# A nanobody against a type III secretion apparatus protein, step by step

The target is a type III secretion system apparatus protein from Candidatus Hamiltonella defensa, and the chain used here may be only one domain of it. Type III secretion systems are the machines many bacteria use to inject proteins into host cells. The binder is a nanobody of 121 residues.

Target sequence: MDINLVVTRNLQLFVRLAQLPCESIESCMEWRIGQRVVFLEVRQQRVLLTTGRLQEYANNTQLFDLQKRWRLERFQGIPQRIYLLNAGVMVSCCFDFSSRAELWYQIYLQQYVLLRSLPGTWS

Starting nanobody: QVQLVESGGGLVQAGGSLRLSCAASGFTDEISSLRWYRQAPGKEREWVAAISVLFRREYYADSVKGRFTISRDNAKNTVYLQMNSLKPEDTAVYYCNVKVYSRGRIEYSYWGQGTQVTVSA

In silico complex, binder last:
């Protein structure tokens, strides 16, 4: 299933707002900016947005700290999934196609704020 | 120097299978993703499949999901595209693409020259 025109326009606006380099919109896009990673996936009728903080030894204490700190109202009622990979801590959510890039960008910023709350240097 | 060499293309009847290979060499930077694209005559290049190194997951365009499988042999620095149940609409030049995370923390891509896949009715 191809990405429809409305979703494509919103993806284009999102990557411009977030200052992510992008030559063409694809259904699976990934960026690494220092220790921050951003992942966008378009599947079926949803957009998956993930922001991550790379670190050498992410652990369950960090996961539990973020789970205690996050608040649904800070994400405009959009649930966040917080999980570990070997490379770091990730915060993910889904948007339906009725939502717009400005919302995606605000949630992206809040994902970053949440990850920044972890102790240690984020350089 | 970076080299990407595709192989395994050819002519096959509809319903058949092919396995494409992309031998990657000369990379000094961290690989972030390994990808396949295709371009049919008169059409824009389209993404087919990817492996995200960070997420350790495979992703597929809807048009090939369930029929194609991307995989990687880390020891040989080779990425594969197993193509099953081929259709005439899969006819295209298939390109290997490798994204890297370079010094200065900039991501960019390398492209192969492509291999022709032709699926006859």
């Amino acid at each position: 299933m191809d990405i429809n025109l409305v979703v494509t326009r919103n993806l284009q606006l999102f990557v411009r707002l977030a200052q992510l380099p992008c030559e063409s919109i694809e259904s699976c896009m990934e960026w690494r900016i220092g220790q921050r990673v951003v992942f966008l996936e378009v599947r079926q009728q949803r957009v998956l947005l993930t922001t991550g903080r790379l670190q050498e030894y992410a652990n369950n204490t960090q996961l539990f700290d973020l789970q205690k700190r996050w608040r649904l109202e800070r994400f405009q009622g959009i649930p966040q999934r917080i999980y570990l990979l070997n490379a770091g801590v990730m915060v993910s959510c889904c948007f339906d196609f009725s939502s717009r890039a400005e919302l995606w960008y605000q949630i992206y910023l809040q994902q970053y704020v949440l990850l920044r709350s972890l102790p240690g240097t984020w350089s | 120097q970076v080299q990407l060499v595709e192989s395994g293309g050819g002519l096959v009847q509809a319903g058949g299978s092919l396995r494409l290979s992309c031998a990657a060499s000369g990379f000094t930077d961290e690989i972030s993703s390994l990808r396949w694209y295709r371009q049919a005559p008169g059409k824009e290049r389209e993404w087919v499949a990817a492996i995200s190194v960070l997420f350790r997951r495979e992703y597929y365009a809807d048009s090939v999901k369930g029929r194609f499988t991307i995989s990687r042999d880390n020891a040989k620095n080779t990425v594969y595209l197993q193509m099953n149940s081929l259709k005439p609409e899969d006819t295209a030049v298939y390109y290997c693409n490798v994204k890297v995370y370079s010094r200065g923390r900039i991501e960019y891509s390398y492209w192969g020259q492509g291999t022709q896949v032709t699926v006859s009715a």

Both chains are numbered sequentially from their first residue. The site is mostly β-strand, with nearby loops. Its apolar part includes F39, L54, Y83 and L85; around it lie acidic E26, E30 and E41 and basic R32 and R43. In the starting model, binder R35 in CDR1 forms a salt bridge with target E26, and binder E30 forms one with target R32. From CDR2, binder L54 and F55 cover apolar side chains, while Y59 rests against C28, F39 and E41. Y101 in CDR3 lies against target R32.

Everything below, structures and effects alike, comes from computed models judged at the binding interface, not from measurements. Each step edits the baseline, the best design so far.

## 1. L54→N and F55→E

The edits are L54→N and F55→E, both in CDR2. Together they score far below the baseline, which stays. In the baseline, binder L54 packs against target V37 and L54, and binder F55 against E30, F39, T50 and L85. The variant gives no reliable pose, so its new contacts can't be read. A likely reason is that a polar and a charged side chain suit this largely apolar patch poorly. The pair doesn't show which edit costs more.

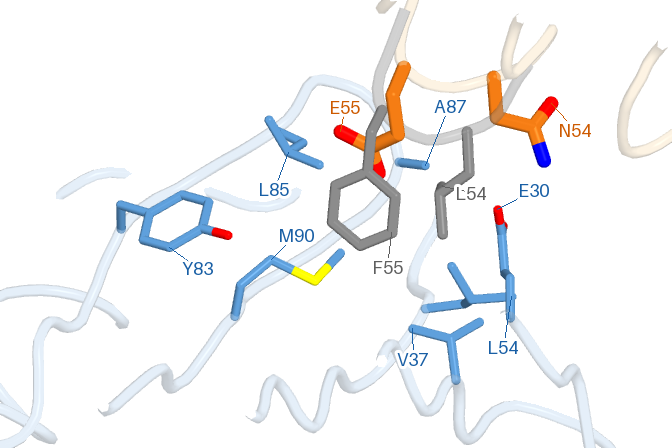
L54→N and F55→E laid onto the earlier pose, old side chains gray, new ones orange and target residues, including V37, L54 and L85, blue. These views use one predicted model apiece and draw its polar contacts as dashes; some don't hold up in repeat predictions, and the text doesn't count them.

## 2. S52→L and R105→F

Here S52→L in CDR2 is joined by R105→F in CDR3. Predicted affinity increases, and the double variant becomes the baseline. S52 hydrogen-bonds to target E30; L52 instead packs against C28, E30 and F39. Residue 105 stays at the margin, with only slight contact near R32 before and after. Elsewhere, binder S33 gains a hydrogen bond to target E30, and R35 adds a salt bridge to it. The larger apolar side chain at 52 probably suits the surface beside F39, but the edits came together, so the credit remains shared.

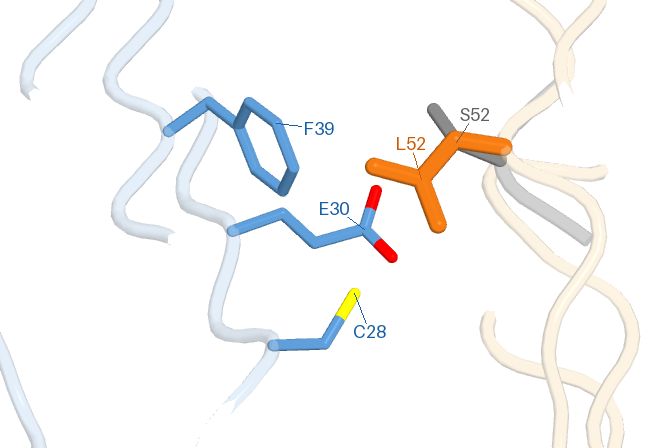
S52→L beside target C28, E30 and F39.

## 3. L54→V and Y59→W

This step pairs L54→V with Y59→W, again in CDR2. By the model the result is much less likely to bind, and the baseline holds. Before the change, binder L54 packs on target V37 and L54, and Y59 on C28, F39 and E41. Afterwards the model finds no dependable placement. Valine is smaller than leucine, while tryptophan is bulkier than tyrosine and lacks its hydroxyl, so a loss of fit is plausible. Which edit matters more is unknown.

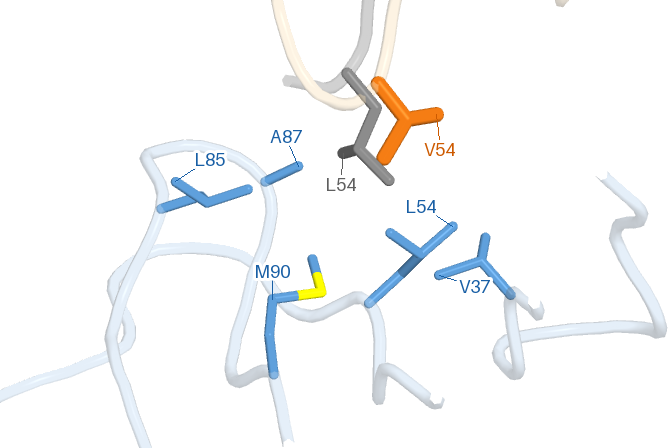
L54→V near target V37, L54, L85, A87 and M90.

## 4. R35→M and I106→D

R35→M in CDR1 comes with I106→D in CDR3. The variant falls far below the baseline, which is kept. R35 forms salt bridges with target E26 and E30 and hydrogen-bonds to the backbone of C28. I106 packs against E30, W31 and R32, and its backbone hydrogen-bonds with that of R32. No trustworthy pose survives the edits. Charge offers a reasonable explanation: one edit removes a positive group facing two glutamates, and the other adds a negative group close to E30. Their separate costs can't be told apart.

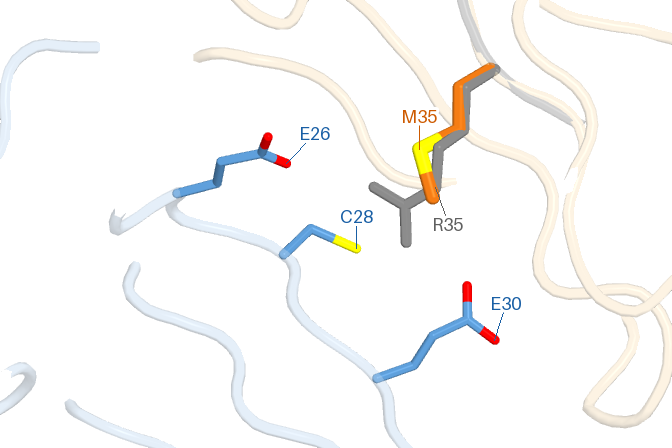
R35→M laid onto the earlier pose, with target E26, C28 and E30.

## 5. G104→S

A single CDR3 edit, G104→S, lowers the predicted affinity, so the baseline is unchanged. The backbone of G104 hydrogen-bonds with the backbone of target G34; S104 has no steady contact with the target. Its neighbors move too, with F105 now packing on G34 and I106 losing its contact with E30. Glycine is the most flexible residue, and even a small side chain may disfavor the loop shape that the baseline uses.

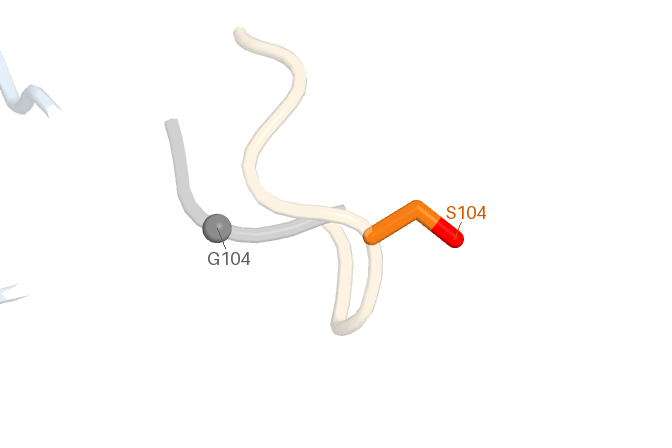
G104→S, with the old binder laid onto the new pose and no target residue close enough to be drawn.

## 6. S33→K

In CDR1, S33→K makes the design far less likely to bind, by the model. The baseline stays. S33 hydrogen-bonds to target E30, whereas the lysine variant has no pose that can be relied on. On charge alone, lysine near a glutamate looks attractive, so the more probable problem is size: a long side chain may not fit where a small one sits.

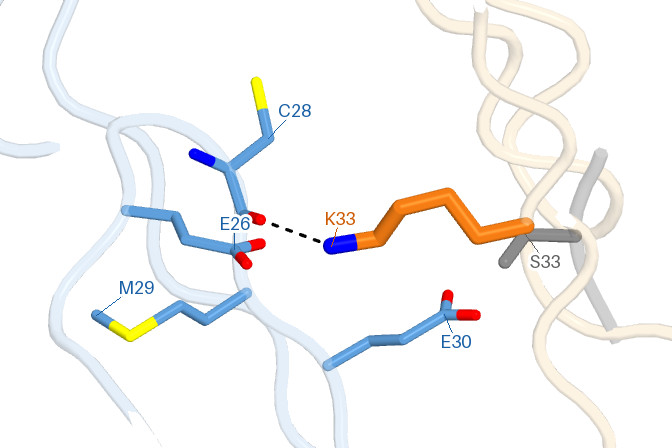
S33→K near target E26, C28, M29 and E30.

## 7. Y59→K and Y101→R

Two tyrosines change at once, Y59→K in CDR2 and Y101→R in CDR3. The pair scores far below the baseline and isn't carried forward. Y59 packs on target C28, F39 and E41, and Y101 on R32; with both replaced, the predicted pose is no longer reliable. Each edit trades an aromatic ring for a positive charge, and R101 would probably be repelled by target R32. How the loss divides between the two is open.

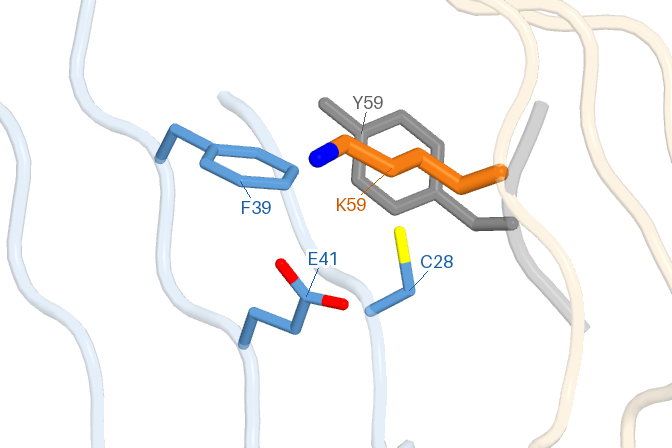
Y59→K beside target C28, F39 and E41.

## 8. S32→R and Y101→D

The next edits are S32→R in CDR1 and Y101→D in CDR3. Predicted affinity decreases sharply, leaving the baseline in place. S32 hydrogen-bonds to target E30 and Y101 packs on target R32, but the variant yields no confident arrangement. Simple charge matching would favor both edits, an arginine near a glutamate and an aspartate near an arginine. The contacts therefore don't explain this result, and neither edit can be singled out.

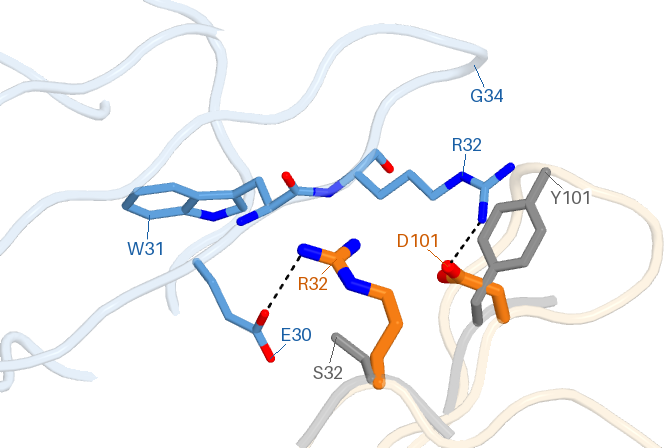
S32→R and Y101→D near target E30, W31, R32 and G34.

## 9. Y101→N

Now Y101→N is tried alone. It scores above the baseline and replaces it. Tyrosine and asparagine both pack against target R32, and no other contact changes, so the contacts don't account for the gain. What can be said is that a smaller, uncharged polar side chain is tolerated here, and the aromatic ring isn't essential in this pose.

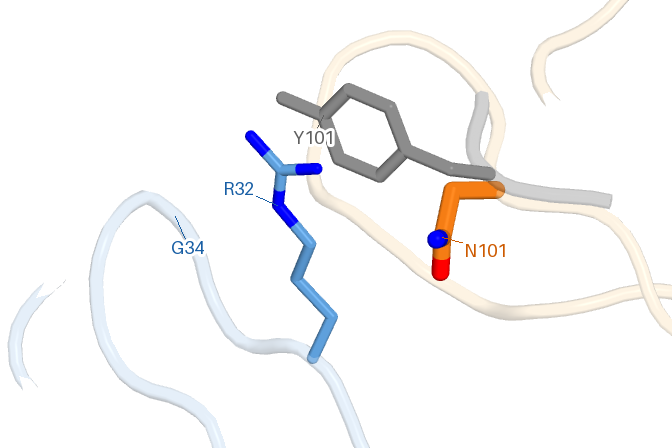
Y101→N near target R32 and G34.

## 10. F55→L

F55→L, in CDR2, is predicted to bind less well than the baseline, which remains. F55 packs on target F39, T50, L85 and M90, while L55 keeps only F39. There is some compensation: binder L54 now reaches F39, and Y59 hydrogen-bonds to E41. Against that, E46 loses its hydrogen bond to the backbone of target M1, and Y59 no longer packs on F39. Leucine is apolar but smaller than phenylalanine and has no ring, so it probably covers too little of this patch.

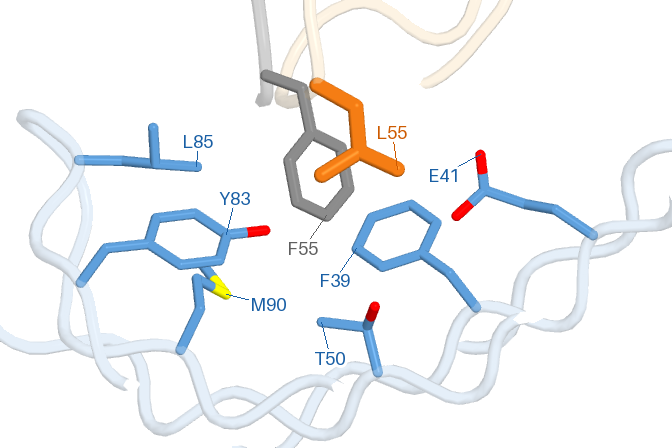
F55→L near target F39, E41, T50, Y83, L85 and M90.

## 11. E30→S and N101→W

E30→S in CDR1 is combined with N101→W in CDR3. This variant is more likely to bind, by the model, and becomes the baseline. Binder E30 gives up its salt bridge with target R32, and S30 makes no steady contact. N101 packs on R32, whereas W101 packs on target L54 and A87. The whole pose shifts: binder W47 moves from C28 to E26, and L52 exchanges F39 for E41. The large aromatic ring probably adds apolar contact that outweighs the lost salt bridge, though the pair doesn't isolate either edit.

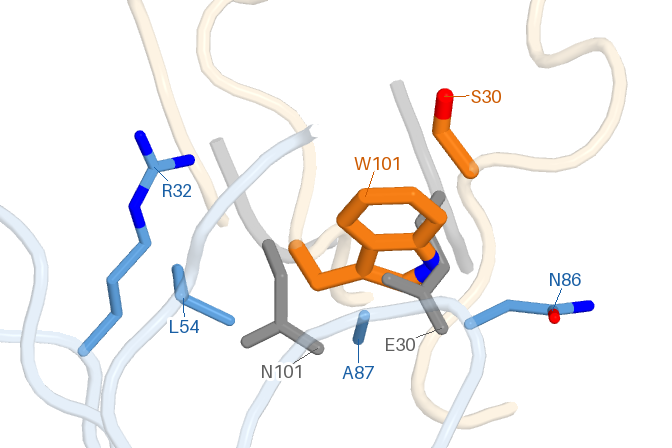
N101→W and E30→S, with the old binder laid onto the new pose and target R32, L54, N86 and A87 drawn.

## 12. F55→L and G104→S

F55→L and G104→S are now made together on the shifted pose. The double variant scores far below the baseline, which stays. F55 packs on target F39, Y83 and L85; L55 retains F39 alone. Residue 104 has no steady target contact either way, yet W101 leaves A87 for R32, and R103 loses Q35. The smaller side chain at 55 probably leaves apolar surface uncovered, but this pair can't show how much of the drop belongs to residue 104.

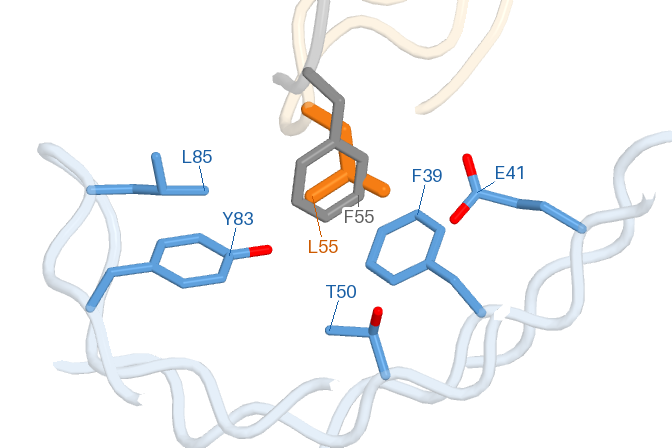
F55→L near target F39, E41, T50, Y83 and L85.

## 13. S33→T and F55→L

S33→T joins F55→L in this step. Predicted affinity again drops by a large margin, and the baseline is retained. T33 keeps the hydrogen bond to target E30, while L55 holds F39 but loses Y83 and L85. Binder Y37 and W47 also stop packing on E26. Reduced apolar cover at 55 is one plausible cause; the contribution of T33 can't be read from the pair.

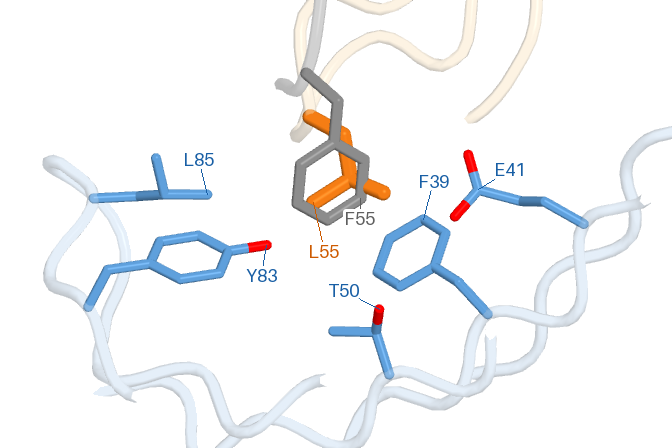
F55→L near target F39, E41, T50, Y83 and L85.

## 14. S33→T

Alone, S33→T still scores far below the baseline, so serine stays. The hydrogen bond to target E30 survives, which means its loss can't be the cause. Instead, binder L54 and W101 both leave A87, and R103 loses Q35, despite a new hydrogen bond from K99 to the backbone of E30. Threonine's extra methyl group may be enough to disturb a tight fit, in keeping with the poor result for the much larger lysine.

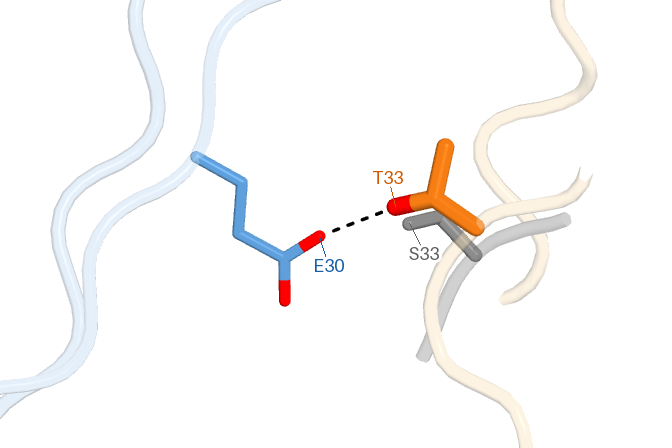
S33→T beside target E30.

## 15. G104→S

G104→S is tested by itself on the current baseline. It is much less likely to bind, by the model, and isn't adopted. Neither residue touches the target steadily, but the surroundings change: binder L54 swaps A87 for L85, W101 picks up R32 and V37, and R103 and Y108 lose Q35 and R32. An effect on the loop's shape, rather than on a direct contact, is the likeliest reading.

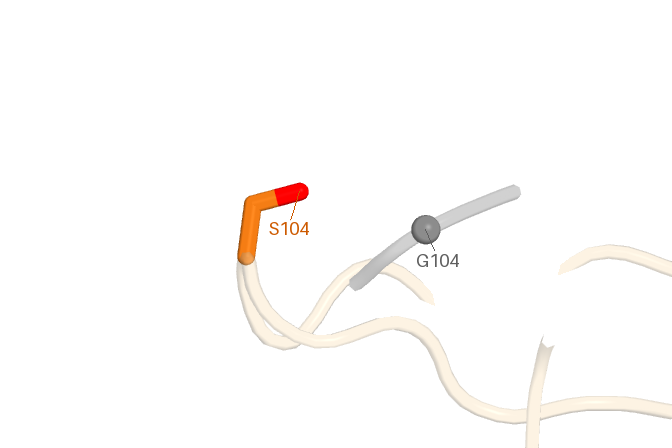
G104→S, with the old binder laid onto the new pose and no target residue close enough to be drawn.

## The final design

The best design is the baseline set in step 11. It differs from the start by E30→S, S52→L, Y101→W and R105→F, and its predicted affinity is far above that of the start.

Final nanobody: QVQLVESGGGLVQAGGSLRLSCAASGFTDSISSLRWYRQAPGKEREWVAAILVLFRREYYADSVKGRFTISRDNAKNTVYLQMNSLKPEDTAVYYCNVKVWSRGFIEYSYWGQGTQVTVSA

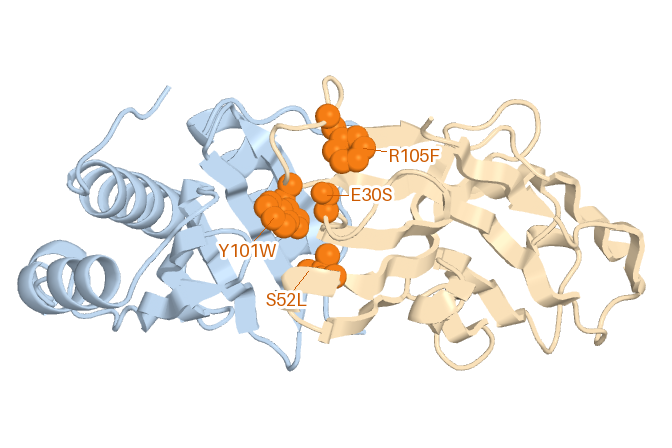
The whole final complex, target pale blue and binder pale orange, with the side chains that differ from the start as orange spheres.

## What this target wants from a binder

The predictions favor a binder that covers the apolar strand surface and meets the acidic residues around it with hydrogen bonds and positive charge. Position 55 wants phenylalanine, set against F39, Y83 and L85; leucine alone does worse. Position 52 appears to suit leucine, though that edit arrived with R105→F. L54 and Y59 look worth keeping, but they were tested only in pairs.

In CDR1, position 33 wants serine: both larger replacements fail badly on their own, even when the hydrogen bond to target E30 remains. R35 pairs with target E26 and E30, and the one variant without it, which also carried I106→D, does far worse.

In CDR3, position 104 wants glycine, as serine alone does worse on two different baselines. Position 101 accepts an uncharged side chain; asparagine helps alone, and tryptophan helps alongside E30→S by reaching L54 and A87. Charged residues there appear only in failing pairs, so caution is reasonable but not proof. Above all, the predictions advise against polar or charged groups on the apolar patch, and against extra bulk at position 33.